# Nanobody substitutions against the ribonuclease P protein component

The target is the ribonuclease P protein component from Flavobacteriales bacterium.

Target sequence: MFSFHKQERLNNKKRINKLFRSGKFFSQEPFQIYWLETKQEKNIIELLVSVPKKNIKFAVNRNIIKRMVKEAYRLNKKALQEQVNREKKSFSVAIIYMNNKIPSYLYVEKKIKLILERFTTII

Starting nanobody, numbered sequentially along the chain: QVQLVETGGGLVQTGGSLRLSCKASGRNFIVIFMGWFRQAPGKERDFVAKIIEILDLTTYADSVKGRFTISRDNASNMVYLLMNNLKPEDTAVYYCAARVVRPIKGGEDVAEPYWGQGTQVTVSS

All structures and binding effects described here are computed predictions and would need to be confirmed by experiment.

## 1. E108I

E108I, in CDR3, is predicted to be deleterious and is dropped. The binder's Glu108 lies against target Phe25 and forms a salt bridge with target Arg118, whereas the Ile108 design cannot be placed reliably. Isoleucine has no charge to pair with arginine, which may explain the loss.

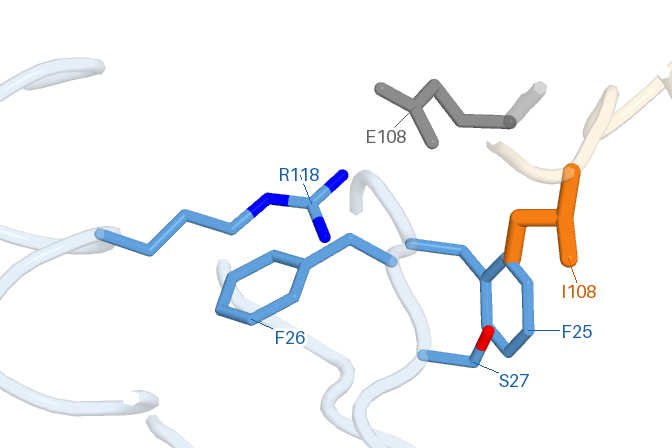
E108I overlaid on the earlier pose, with the old side chain gray, the new one orange, and target Phe25, Phe26, Ser27 and Arg118 blue. Dashes in these pictures mark polar contacts in a single prediction; the discussion ignores those that don't recur across predictions.

## 2. V101I

With V101I in CDR3, predicted binding is essentially unchanged, so Val101 stays. Isoleucine keeps valine's contact with target Phe25 and also reaches Tyr34. Elsewhere, binder Ile30 gains target Met98, and binder Ile54 trades target Tyr34 for Pro52. The extra carbon seems to rearrange the packing without net benefit.

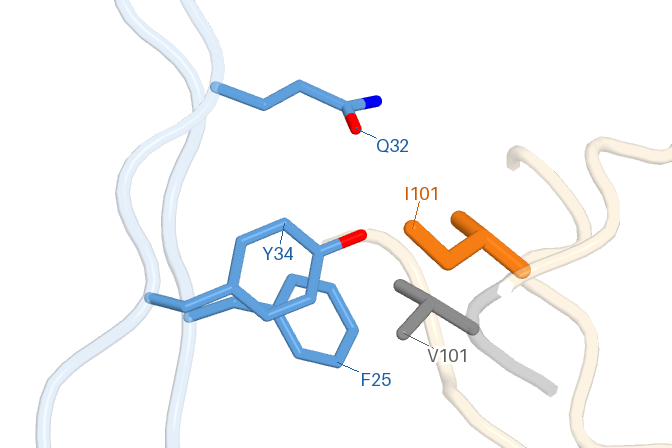
V101I with target Phe25, Gln32 and Tyr34.

## 3. D109L

The CDR3 substitution D109L is strongly favored by the calculation and gives the best design so far. Asp109 only grazes target Phe25, while Leu109 rests against it. A nonpolar side chain probably covers this aromatic ring better than a carboxylate, which is costly to remove from water.

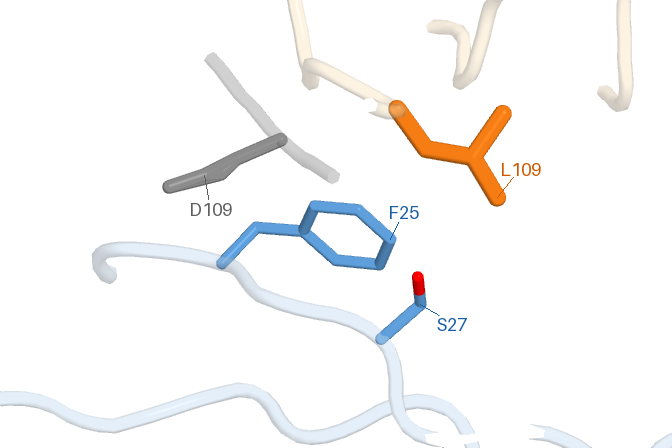
D109L with target Phe25 and Ser27, the old binder overlaid on the new pose.

## 4. V110L and A111G

Combining V110L and A111G in CDR3 greatly reduces predicted binding, and neither is kept. Binder Ala111 sits against target Phe25 and Val110 brushes it, but neither replacement holds a lasting contact. The lost alanine methyl, glycine's flexibility or leucine's bulk could each contribute.

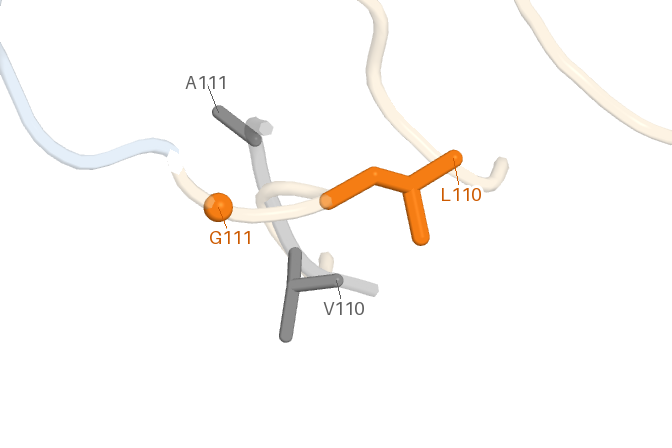
V110L and A111G, with no target residue near enough to show.

## 5. L109I

L109I is predicted to be highly deleterious, so Leu109 is retained. Leucine lies against target Phe25, but its isomer leaves the binder without a dependable bound structure. Hydrophobicity alone appears insufficient here: isoleucine branches closer to the backbone and may fit the ring or the loop poorly.

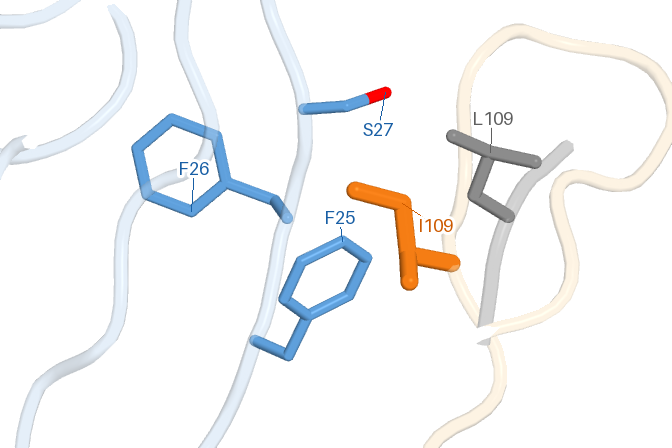
L109I overlaid on the earlier pose, with target Phe25, Phe26 and Ser27.

## 6. I52V

The calculation disfavors I52V in CDR2, and Ile52 stays. Isoleucine touches both Asn17 and Phe20 on a target helix, while valine reaches only Phe20. Being one carbon shorter, it probably fills this space less completely.

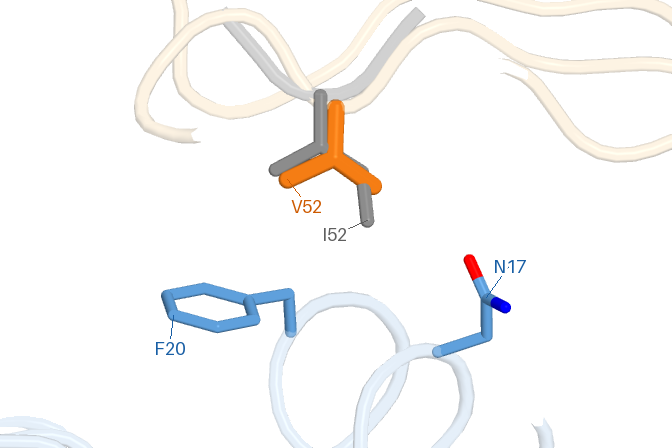
I52V with target Asn17 and Phe20.

## 7. T59R

T59R, in CDR2, sharply reduces predicted binding and is discarded. Binder Thr59 hydrogen-bonds to target Asn17, and with arginine no convincing complex emerges. The long, charged side chain may be unable to reproduce that close polar contact, and may also be repelled by nearby target Lys13.

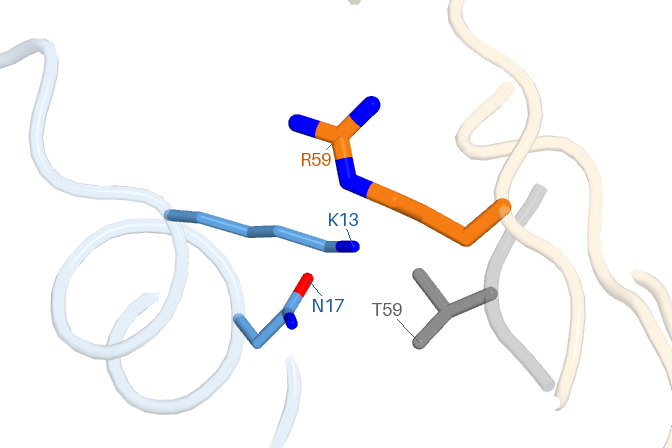
T59R with target Lys13 and Asn17.

## 8. R99V

R99V in CDR3 is strongly disfavored by the calculation, so Arg99 remains. Arginine hydrogen-bonds to the target backbone at Phe20 and Gly23 and lies along target Arg21. Valine has neither the reach nor the side-chain donors for this, a likely reason that the design finds no well-defined placement.

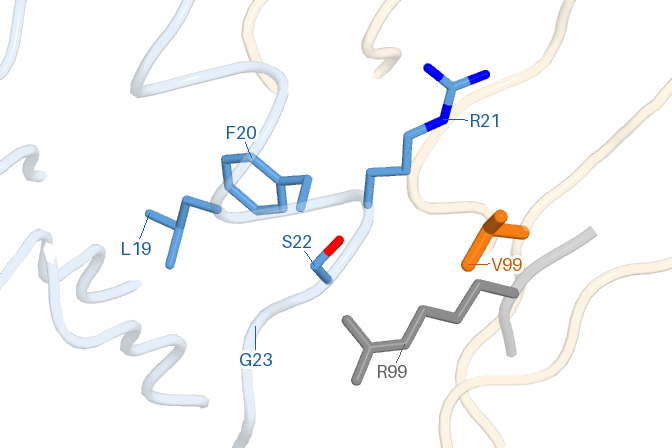
R99V with the target stretch from Leu19 to Gly23.

## 9. I32F and F33W

Together, the CDR1 substitutions I32F and F33W are predicted to be highly deleterious, and both are dropped. Binder Ile32 contacts target Phe20 and Tyr34, and binder Phe33 contacts target Arg21. With both enlarged, the binder's position becomes uncertain. Crowding is plausible, though it cannot be assigned to either substitution.

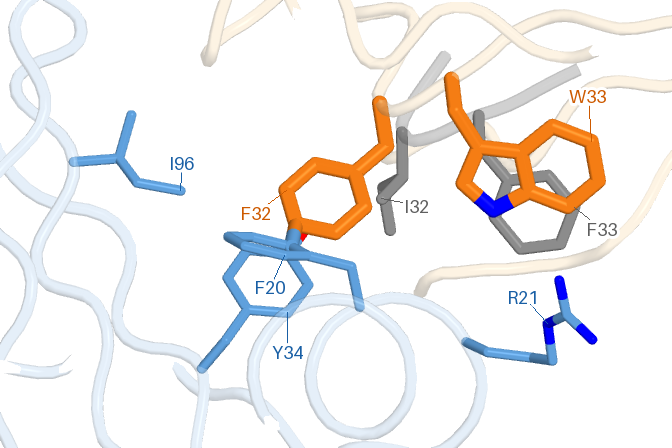
I32F and F33W with target Phe20, Arg21, Tyr34 and Ile96.

## 10. F33R

With F33R, predicted binding is greatly reduced, and Phe33 is kept. Its ring leans on target Arg21, whereas the Arg33 design yields no trustworthy complex. The substitution probably replaces a useful aromatic contact with repulsion between positive charges.

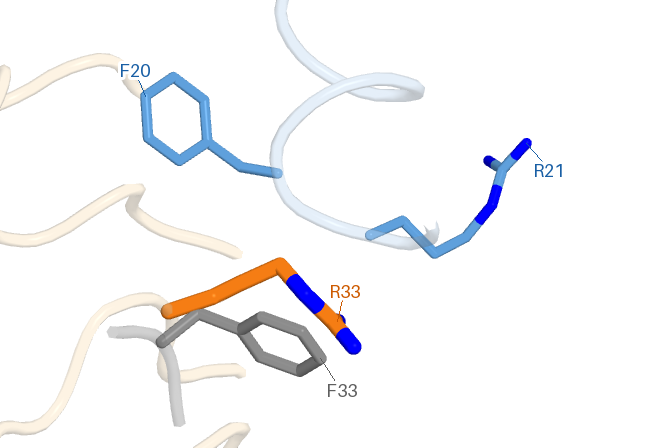
F33R with target Phe20 and Arg21.

## 11. I54L and L55I

The CDR2 pair I54L and L55I improves predicted binding, and both join Leu109 in the best design so far. Leu54 keeps the contacts with target Phe20, Tyr34 and Ile96, and adds Met98 and a backbone hydrogen bond to Ser50. Ile55 retains target Phe20 and Leu48 and also touches Ser50. Binder Asp56 now meets target Lys53 and hydrogen-bonds to its backbone.

Since the swap preserves nonpolar character, a closer fit to the target's strands is the likely cause. Neither substitution can be credited alone.

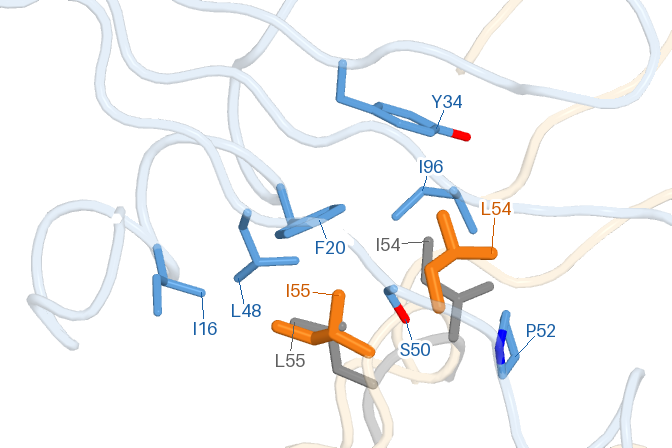
I54L and L55I with target Phe20, Tyr34, Leu48, Ser50 and Ile96.

## 12. A111D

A111D is disfavored by the calculation and is not carried forward. Ala111 rests on target Phe25, but aspartate makes no stable contact, suggesting that charge suits this spot poorly. Binder Ile30, Ile52 and Leu54 also lose target Met98, Asn17 and Phe20, respectively. A salt bridge gained between binder Glu53 and target Lys54 apparently fails to compensate.

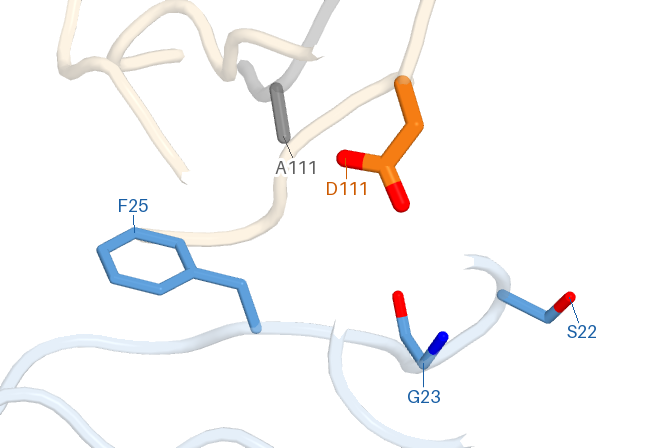
A111D with target Ser22, Gly23 and Phe25.

## 13. L57F

L57F in CDR2 is predicted to be neutral, so Leu57 stays. Leucine just skims target Ile16, while phenylalanine lies against both Ile16 and Lys13. Meanwhile, binder Ile52 loses target Asn17, and the gain and loss may cancel.

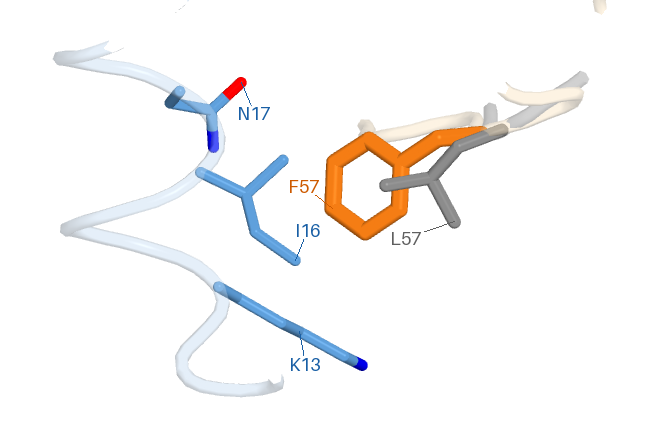
L57F with target Lys13, Ile16 and Asn17.

## 14. E53V

E53V, in CDR2, is predicted to be beneficial and becomes part of the best design so far. Glu53 hardly reaches target Pro52 and Val53 has no persistent target contact, so direct interactions do not explain the gain.

The loop may instead settle differently. Binder Leu57 now rests on target Lys13 and Ile16, and binder Thr58 makes a backbone hydrogen bond to Lys13. In exchange, binder Leu54 loses target Met98 and binder Asp56 releases target Lys53.

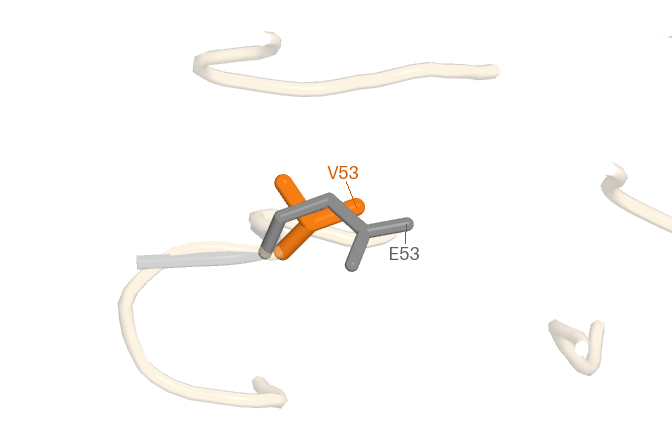
E53V, with no target residue near enough to show.

## 15. F33L and I52V

Pairing F33L with I52V reduces predicted binding, and neither is adopted. Phe33 lightly touches target Phe20 and Arg21, whereas Leu33 settles against Phe20. Val52 again keeps Phe20 but loses target Asn17. Binder Lys50 also loses its hydrogen bond to Asn17, although binder Arg99 gains one to the backbone of target Gly23. The result resembles that of I52V alone, leaving the effect of Leu33 unclear.

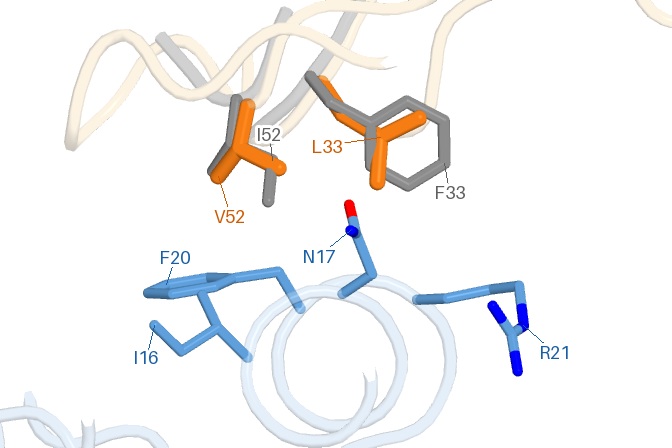
F33L and I52V with target Ile16, Asn17, Phe20 and Arg21.

## 16. P103R

P103R in CDR3 leaves predicted binding about unchanged, and Pro103 remains. Neither side chain engages the target consistently, which probably explains why such a large chemical change is tolerated.

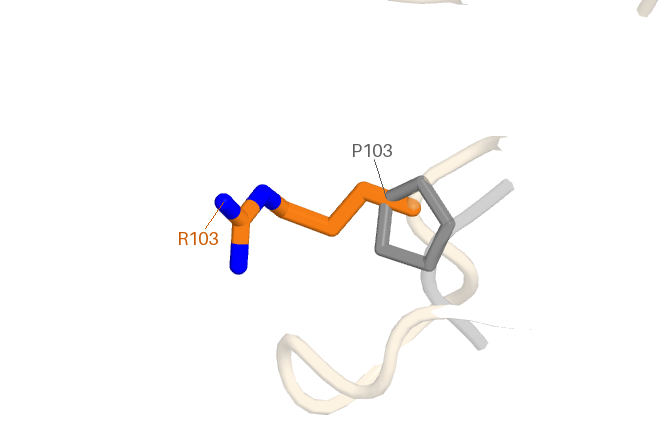
P103R, with no target residue close enough to draw.

## 17. K50R and I55R

The design with K50R and I55R in CDR2 is strongly disfavored by the calculation and is set aside. Lys50 touches and hydrogen-bonds to target Asn17. Arg50 loses both interactions while staying near the like charge of target Arg21, and binder Ile52 loses Asn17 too. Arg55 keeps isoleucine's contacts with target Phe20 and Leu48 but brings a charge to that nonpolar patch. Either substitution, or both, could be responsible.

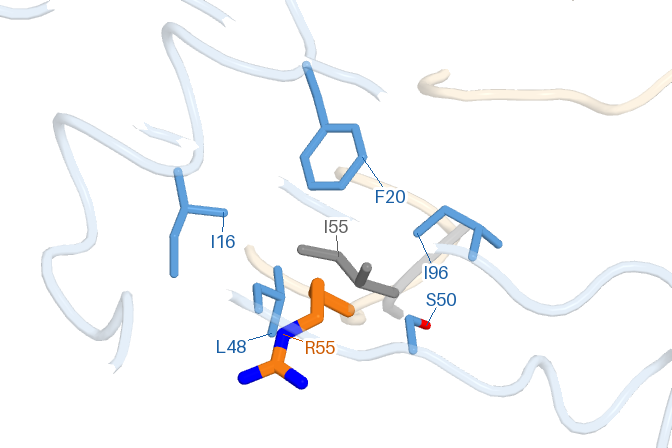
I55R with target Ile16, Phe20, Leu48, Ser50 and Ile96.

## 18. I52L

I52L is predicted to be deleterious, so Ile52 is retained. Leucine keeps target Phe20 but not Asn17. Binder Lys50 also loses its hydrogen bond and packing with Asn17, and binder Ile55 loses Phe20. With valine also disfavored, this position seems to need both the size and the branching of isoleucine.

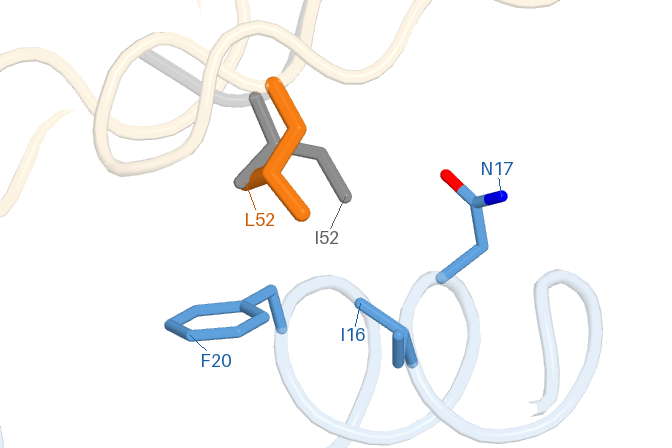
I52L with target Ile16, Asn17 and Phe20.

## The final design and what the predictions favor

The best design overall is design 14, carrying E53V, I54L, L55I and D109L. Its predicted binding is greatly improved over the start, and its interface is modelled with confidence.

Final sequence: QVQLVETGGGLVQTGGSLRLSCKASGRNFIVIFMGWFRQAPGKERDFVAKIIVLIDLTTYADSVKGRFTISRDNASNMVYLLMNNLKPEDTAVYYCAARVVRPIKGGELVAEPYWGQGTQVTVSS

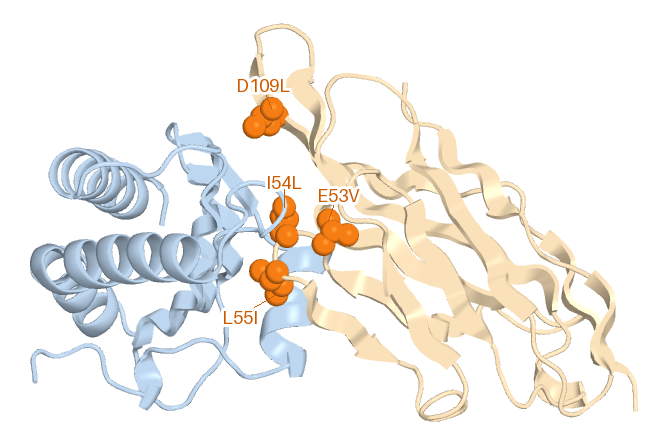
The final complex, with the target pale blue, the binder pale orange and the side chains that differ from the start as orange spheres.

The predictions favor closely fitted aliphatic side chains around target Phe20. Binder Ile32, Ile52, Leu54 and Ile55 surround it and together extend to target Tyr34, Leu48 and Ile96. At the edges, binder Ile30 covers target Met98 and binder Leu57 covers target Lys13 and Ile16. Valine is preferred to glutamate at binder position 53, apparently indirectly. A second patch, at target Phe25, takes binder Val101, Leu109 and the small Ala111.

Polar contacts complete the modelled interface. Binder Lys50 and Thr59 hydrogen-bond to target Asn17, binder Thr58 makes a backbone hydrogen bond to target Lys13, and binder Arg99 reaches the target backbone at Phe20 and Arg21. Glutamate is preferred to isoleucine at binder position 108 in the starting design, although it is not among the final contacts.

The calculations argue against replacing Thr59 or Arg99 with very different side chains, placing charge at binder positions 33, 109 or 111 (and possibly 55), and enlarging 32 and 33 together. They also caution against treating leucine and isoleucine as interchangeable: position 52 favors isoleucine, while position 109 strongly favors leucine.